# Reading substitutions in a minibinder against an MBL fold metallo-hydrolase

The target is an MBL fold metallo-hydrolase from Congzhengia, possibly a single domain of the full protein.

Target sequence: MILKKINVGVMGVNCYITGDKDEVFVIDPGGSADEICAVLKKHGLKAKYIILTHCHFDHILAANEVKKQTGAQIVVCSKEAENLADSNVNMTSRFTRSPTSLSADRLVSENDTLISGTFVYRVIETPGHTSGGMCLYCENEKLLFSGDTLFCGSVGRSDFPTGDQNTLLHSIQTKLLTLPDDVRVYPGHEDDTTIGFEKANNPYLR

The starting minibinder, 73 residues long: MFKEVDLEDNGDSVELVLLDEDGKKYPVANVKKDFKNFDEIIEMLKERAQARLKRFKELNSKDWEKKIPQPYI

Structure prediction before any mutation:
């Protein structure tokens, strides 16, 4: 199993490199494209997909450069595609000097699968932090990449464009807390956790 | 154990640090002042770090001690 974390960008985004064998996914390349690509090269890894959990600037800023250096295809939830293309919604106009309209190469939806060797990553649509945010769930390896939906001891904020708190909490409670307790949660920021720990301890979900 | 969150202005950047009980500093973010709405970015990072520290203090659990962020080392 490949699972690497690179902390990138001004907001400290966790960029993940994950997969089976040598063909991997790059999740949320928010910065440091040269470092990301150097890690891929050092370990003989080929990036198949660049997965964007959602559209926000701190998760997307290196996506085009990583695509250029690796040939990987950019993947986002179909319901996030318009948000990704809108520099006001993705907040590149608010926080960077270079407002960006980003387009994906492949759109995915609830229960679509992305394959790396023997590993099957299933799309879970989890709106609320943004209207089209998603998680990736690898059932056999018990990995959940939660983006900015579920954190260790917290949940995503919902006060940016397209956010909605009730939608976010509903997504977490019905789609994530129903996963096995021993599923490891790899969030877009800060520490990893488990579903079981968050069920027991998360003050936003109790 | 970490005690508090502090900011250090280095001229062209601001560094967010955690302080332990002895006053030793552990950098957790370094933000260049060339971002738009830089003060909003700093406030978001500070609020996140303070919320994390508060969660640690509220839980009587060895699991939270393992989850305290290491500085950028």
């Amino acid at each position: 199993m490949i699972l690497k974390k690179i902390n990138v960008g001004v907001m400290g985004v966790n960029c993940y490199i994950t997969g089976d064998k040598d063909e991997v996914f790059v999740i949320d390349p928010g910065g440091s494209a040269d470092e990301i690509c150097a890690v891929l090269k050092k370990h003989g890894l080929k990036a198949k997909y660049i997965i964007l959990t959602h559209c926000h600037f701190d998760h997307i800023l290196a996506a085009n450069e990583v695509k250029k250096q690796t040939g990987a295809q950019i993947v986002v939830c179909s319901k996030e595609a318009e948000n990704l293309a809108d520099s006001n919604v993705n907040m590149t106009s608010r926080f960077t000097r270079s407002p960006t309209s980003l387009s994906a190469d492949r759109l995915v939806s609830e229960n679509d699968t992305l394959i790396s060797g023997t590993f099957v990553y299933r799309v879970i649509e989890t709106p609320g932090h943004t209207s089209g945010g998603m998680c990736l769930y690898c059932e056999n390896e018990k990995l959940l990449f939660s983006g900015d939906t579920l954190f260790c001891g917290s949940v995503g904020r919902s006060d940016f464009p397209t956010g909605d708190q009730n939608t976010l909490l509903h997504s977490i409670q019905t789609k994530l807390l129903t996963l096995p307790d021993d599923v490891r949660v790899y969030p877009g920021h800060e520490d990893d956790t488990t579903i079981g720990f968050e069920k027991a301890n998360n003050p936003y979900l109790r | 154990m970490f005690k508090e969150v502090d900011l250090e202005d280095n001229g062209d950047s601001v560094e967010l640090v955690l302080l332990d009980e002895d006053g030793k500093k552990y950098p957790v973010a370094n933000v260049k002042k060339d971002f738009k709405n830089f003060d909003e970015i700093i406030e978001m990072l500070k609020e996140r770090a303070q919320a994390r520290l508060k969660r640690f203090k509220e839980l009587n659990s060895k699991d939270w001690e393992k989850k305290i962020p290491q500085p950028y080392i």

The site on the target combines a hydrophobic patch (Val10, Met11, Phe95, Phe160), a basic edge (Arg94, Arg97) and an acidic loop running from His189 to Asp192. All structures and outcomes here are computed, with nothing measured in a lab. Each variant is made from, and compared with, the best design so far, called the baseline.

## N37L+R48F

True or false: N37L+R48F is predicted to outperform the baseline in binding the target. False, it falls far short and is dropped.

Binder Asn37, in a loop, hydrogen-bonds to the target's Arg94 backbone. Binder Arg48, in the helix, hydrogen-bonds to target His189 and the Met11 backbone. Leucine and phenylalanine side chains cannot form these bonds, which may explain why no reliable pose emerges, though their effects cannot be separated here.

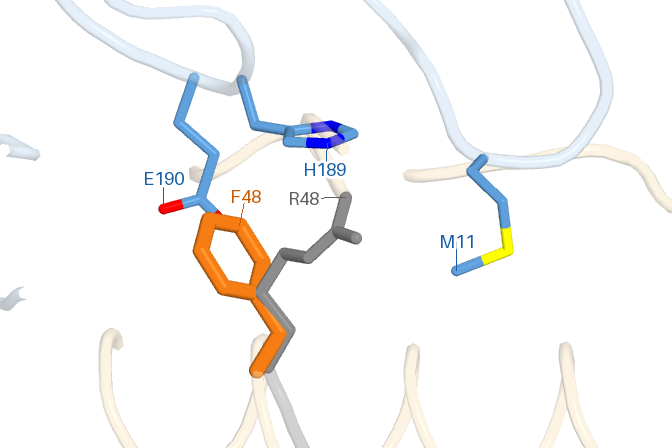
R48F laid onto the earlier pose near target Met11, His189 and Glu190, with the old side chain gray, the new one orange and target residues blue. Throughout, dashed lines are the polar contacts of just the one model drawn; the discussion ignores those that don't recur across predictions.

## F35Q

Is F35Q expected to help or hurt binding? It helps, and this variant becomes the baseline.

In the binder's loop, Phe35 rests against target Val10. Glutamine keeps that contact and adds a hydrogen bond to the target's Phe95 backbone, although binder Lys36 loses its own backbone bond there. Binder Lys36 also gains contact with target Arg94, and binder Ile41 with target Met11. An amide probably suits this spot because it can both pack and pair with exposed backbone.

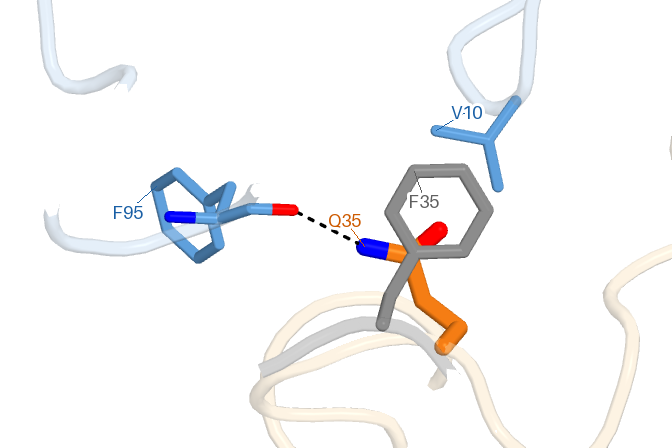
F35Q beside target Val10 and Phe95.

## K36T

How does K36T alter predicted recognition of the target? Recognition is about the same, and Lys36 stays.

This binder loop lysine lies along target residues Arg94 to Arg97 and hydrogen-bonds to the Ser93 backbone. The shorter threonine reaches only target Phe95 and Thr96, so the extra reach appears dispensable.

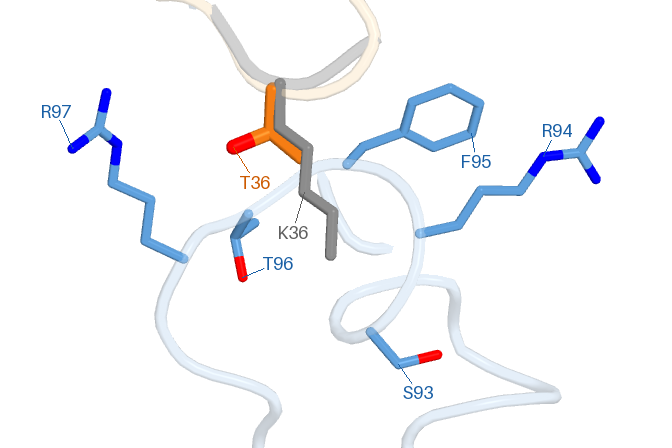
K36T alongside target residues Ser93 to Arg97.

## R52Y+P69R

Is R52Y+P69R predicted to be the better binder? No, it is predicted to be far worse, and the baseline stands.

From the binder's helix, Arg52 forms salt bridges with target Glu190 and Asp191, while the binder's loop residue Pro69 only grazes Asp191. The variant cannot be placed with confidence. Losing the charge pairing is a plausible cause, but replacing a rigid proline may also matter.

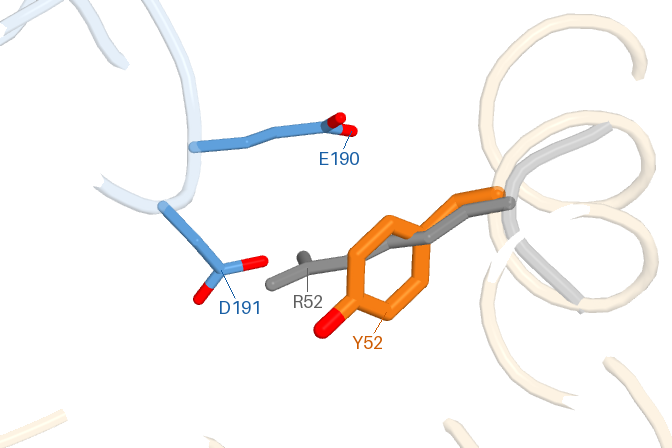
R52Y laid onto the earlier pose near target Glu190 and Asp191.

## N37L+I41L

True or false: N37L+I41L is modelled to bind less tightly than the baseline. True, by a wide margin, so neither substitution is kept.

Binder Ile41 sits in the helix against target Val10, Met11 and Phe95. Leucine is similarly hydrophobic but branches differently, and N37L again removes the amide that bonds to the target's Arg94 backbone. No convincing pose results. Both variants containing N37L fare badly, which casts suspicion on it without isolating it.

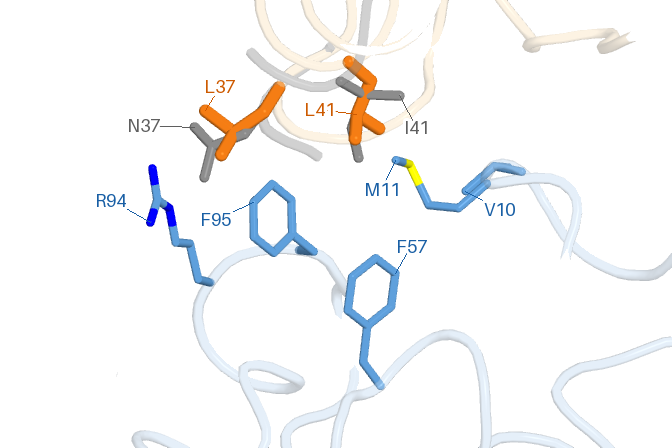
N37L+I41L with target Val10, Met11, Phe57, Arg94 and Phe95.

## I41F

Does I41F raise, lower or preserve predicted binding? It lowers it, and Ile41 remains.

The ring keeps isoleucine's partners and also reaches target Phe57. However, binder Gln35 loses contact with target Val10, and binder Tyr72 with target Asn7. The added bulk may push other parts of the binder out of place.

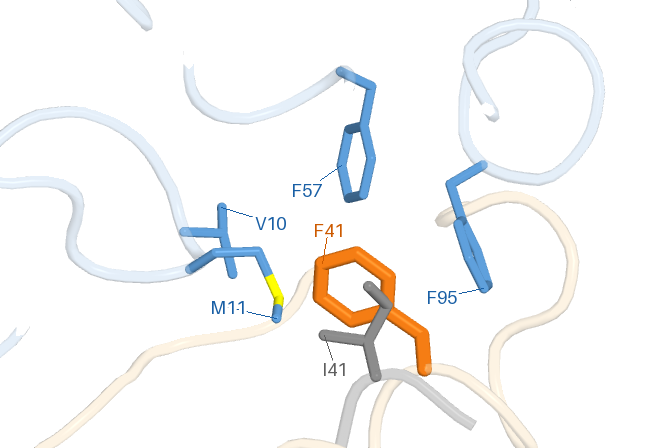
I41F among target Val10, Met11, Phe57 and Phe95.

## E40Q

True or false: E40Q would beat the baseline in computed binding. False, the two roughly tie, and Glu40 is retained.

Glu40, on the binder's helix, forms a salt bridge with target Arg94 and leans on target Phe95. Glutamine keeps the packing without the charge, suggesting that this salt bridge contributes little.

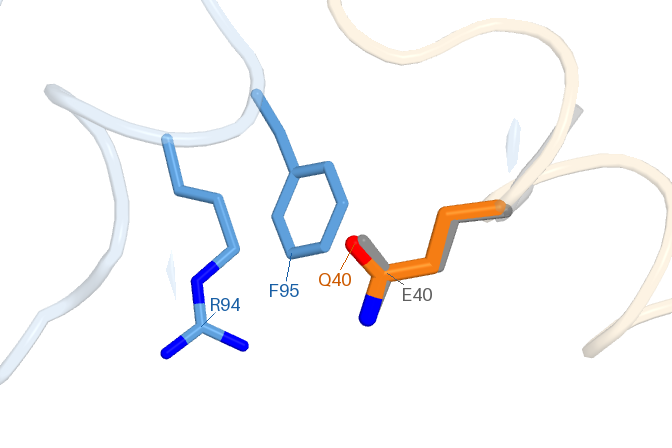
E40Q next to target Arg94 and Phe95.

## R48F

Does R48F alone help or hurt modelled binding? It hurts greatly and is discarded.

Binder Arg48 hydrogen-bonds to the target's Met11 backbone and His189, and pairs with its Glu190. Phenylalanine merely brushes Glu190. Arginine seems to tie the hydrophobic patch to the acidic loop, and its loss could be enough to explain the N37L+R48F result.

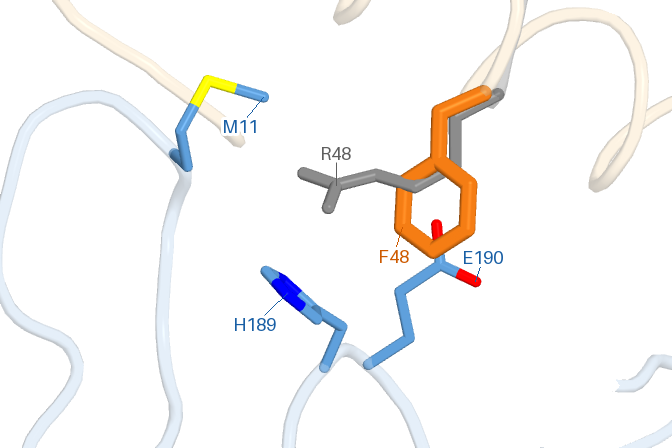
R48F with target Met11, His189 and Glu190.

## E40F+L45W+R48H

How is E40F+L45W+R48H expected to alter recognition? Recognition worsens sharply, and the baseline is unchanged.

All three lie in the binder's helix. Phe40 trades the salt bridge for packing against target Arg94 and Phe160, still touching Phe95. Trp45 keeps leucine's contact with target Met11 and bonds to the Val10 backbone. His48 hydrogen-bonds to target Glu190 but no longer reaches Met11 or His189, and the pose shifts. Losing Arg48 is a likely contributor, though the larger rings may share the blame.

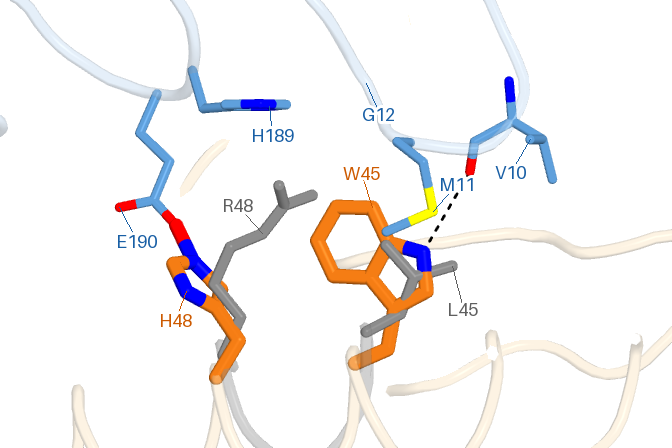
L45W+R48H near target Val10, Met11, Gly12, His189 and Glu190.

## M44E+L59F

Does M44E+L59F give the better predicted binder? No, it gives a far worse one and is set aside.

In the binder's helix, Met44 nestles against target Met11, Phe95 and Phe160, and Leu59 meets target Phe197 and Asn201. The variant has no dependable pose. Burying a carboxylate among hydrophobic groups is probably costly, although crowding by Phe59 cannot be excluded.

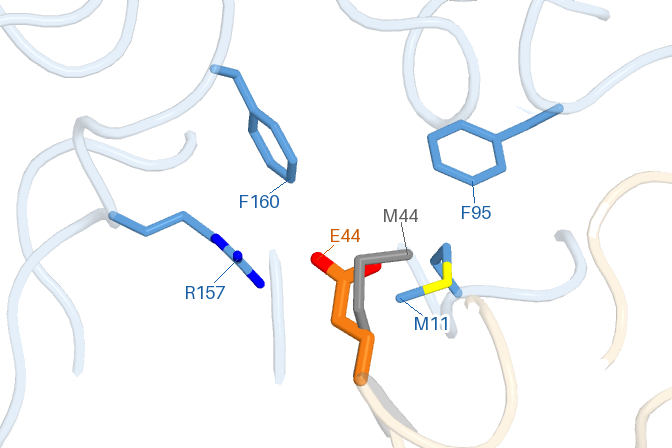
M44E laid onto the earlier pose among target Met11, Phe95, Arg157 and Phe160.

## A29R+P71F

True or false: A29R+P71F is predicted to bind less tightly than the baseline. False; predicted binding is tighter, and both substitutions carry forward.

Ala29, on a binder strand, has no lasting contact with the target. Arginine reaches across to hydrogen-bond with target Asn7 and the Gly9 backbone. Binder loop position 71 makes no steady contact before or after, and neighbouring Tyr72 loses touch with target Asn7. The new bonds are the likelier explanation, but Phe71 could act through loop shape.

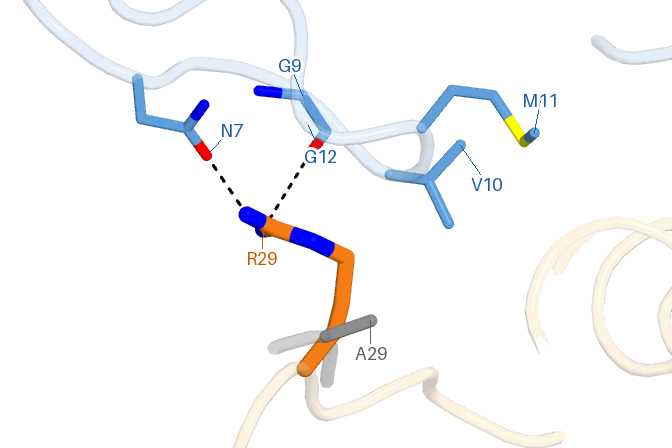
A29R beside target Asn7 and residues Gly9 to Gly12.

## R55F+W64N+Q70R

Does R55F+W64N+Q70R raise, lower or preserve computed binding? It raises it, and all three join the baseline.

On the binder's helix, Arg55 touches target Gly153 and bonds to its backbone. Phenylalanine gives up that bond but spreads across target Gly153, Phe197, Asn201 and Pro203. In the binder's loop, Asn64 abandons tryptophan's packing against target Cys152 and Phe197, while Arg70, like the glutamine before it, only skims the acidic loop.

Elsewhere, binder Tyr72 gains contact with target Lys5 and Asn7, binder Lys67 loses its bond to target Asp192, and binder Lys62 approaches the like-charged target Arg206. Phe55 may take over from Trp64 in covering target Phe197, but no variant tests it alone.

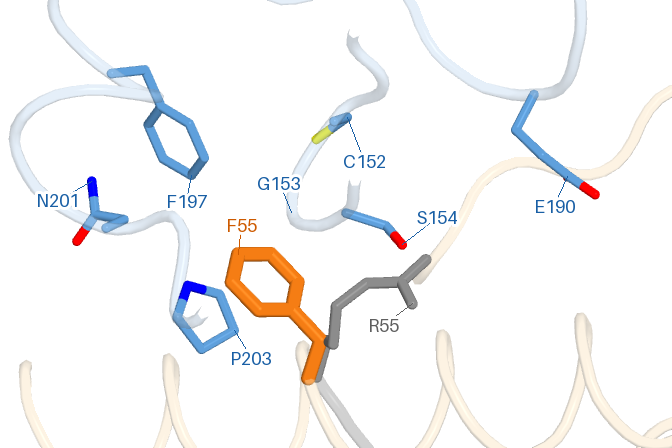
R55F with target residues including Gly153, Phe197, Asn201 and Pro203.

## D34S

True or false: D34S is expected to bind better than the baseline. False, they come out about level, and Asp34 stays.

This binder loop position hydrogen-bonds to target Arg97 through its own backbone. Serine does the same, which presumably explains the tolerance.

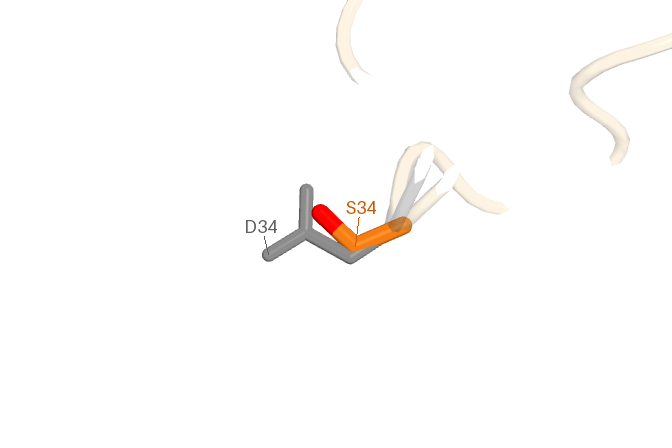
D34S, with no target residue near enough to be drawn.

## D34E+E40R+I73M

Is D34E+E40R+I73M predicted to help or hurt? It hurts severely, and none of it is kept.

In the baseline, binder Asp34 uses its backbone to bond to target Arg97, and the binder's terminal Ile73 hardly reaches target Asn7. E40R puts a positive charge where Glu40 pairs with target Arg94. The variant yields no trustworthy pose. Since neutral Gln40 is tolerated, repulsion is a likelier cause than the missing salt bridge, though the other substitutions may contribute.

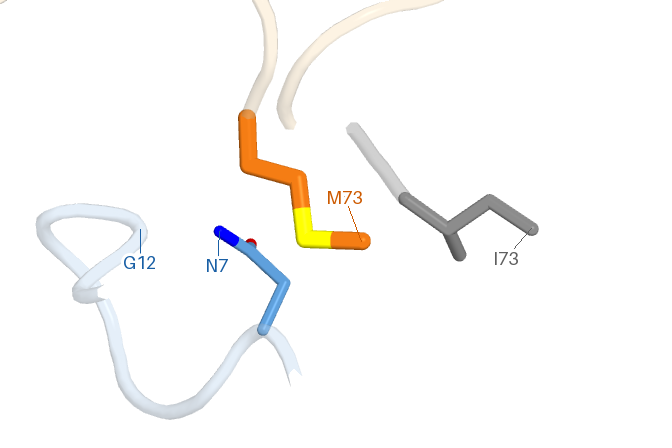
I73M laid onto the earlier pose near target Asn7 and Gly12.

## L45F+F56Y

How does L45F+F56Y change modelled recognition? Recognition worsens, so the baseline holds.

In the binder's helix, Phe45 adds target Val10 to leucine's contact with Met11, and Tyr56 turns a glancing contact with target Asp191 into a hydrogen bond. Yet binder Ile41 loses target Val10, and binder Lys36 loses target Arg97. The ring at position 45 may displace existing packing, which would also fit the poor showing of the Trp45 variant.

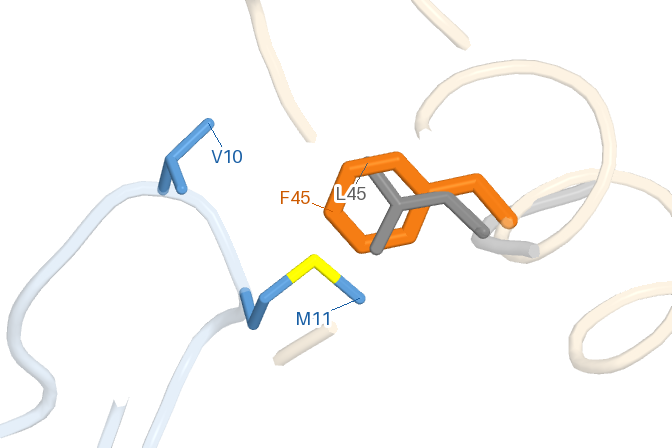
L45F against target Val10 and Met11.

## K36N+M44I+F55S

Is K36N+M44I+F55S predicted to be the better binder? No, it is predicted to be far worse and is not adopted.

Binder Asn36 bonds to the target's Thr96 backbone but loses Ser93, Arg94 and Arg97. Binder Ile44 loses target Phe95, and binder Ser55 bonds to the target's Gly153 backbone while losing Phe197 and Asn201. A new salt bridge from binder Glu47 to target Arg157 does not compensate. Because K36T is tolerated, reduced packing at positions 44 and 55 seems the likelier cause.

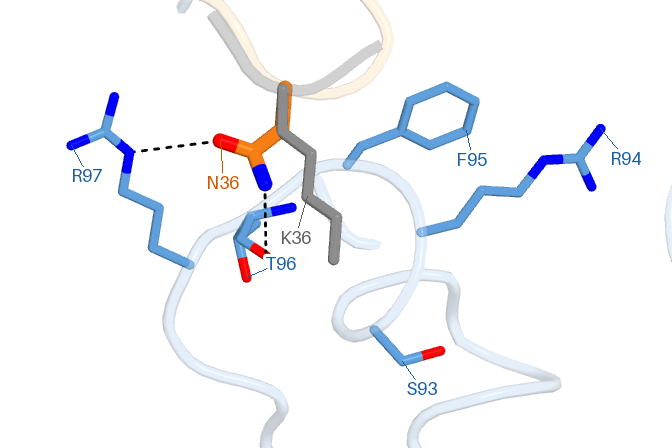
K36N alongside target residues Ser93 to Arg97.

## What this target wants from a binder

The best design overall carries A29R+F35Q+R55F+W64N+Q70R+P71F. It is predicted to bind far better than the starting design, with a confidently modelled interface.

Its sequence: MFKEVDLEDNGDSVELVLLDEDGKKYPVRNVKKDQKNFDEIIEMLKERAQARLKFFKELNSKDNEKKIPRFYI

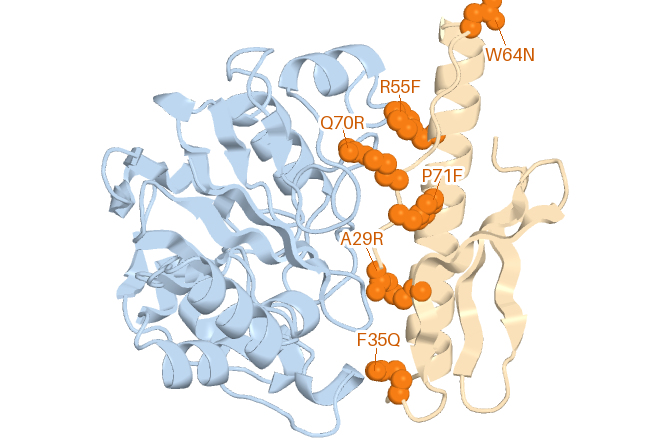
The final complex, with the target pale blue, the binder pale orange and side chains that differ from the start as orange spheres.

At the target's hydrophobic patch, the predictions favor binder Ile41, Met44 and Leu45, all nonpolar and moderate in size. At its acidic loop, they favor arginine at binder position 48 and probably at 52. Along its exposed backbone near Phe95, they favor binder Gln35 and probably Asn37. Binder Arg29 and Phe55 appear to extend the interface, toward target Asn7 and Phe197 respectively, although each arrives with other substitutions.

Binder positions 34, 36 and 40 tolerate the neutral polar replacements tested alone. The predictions argue against aromatic rings at 41 and 48. Less certainly, they disfavor rings at 45 and 52, leucine at 37, positive charge at 40, negative charge or branching at 44, and a small side chain at 55.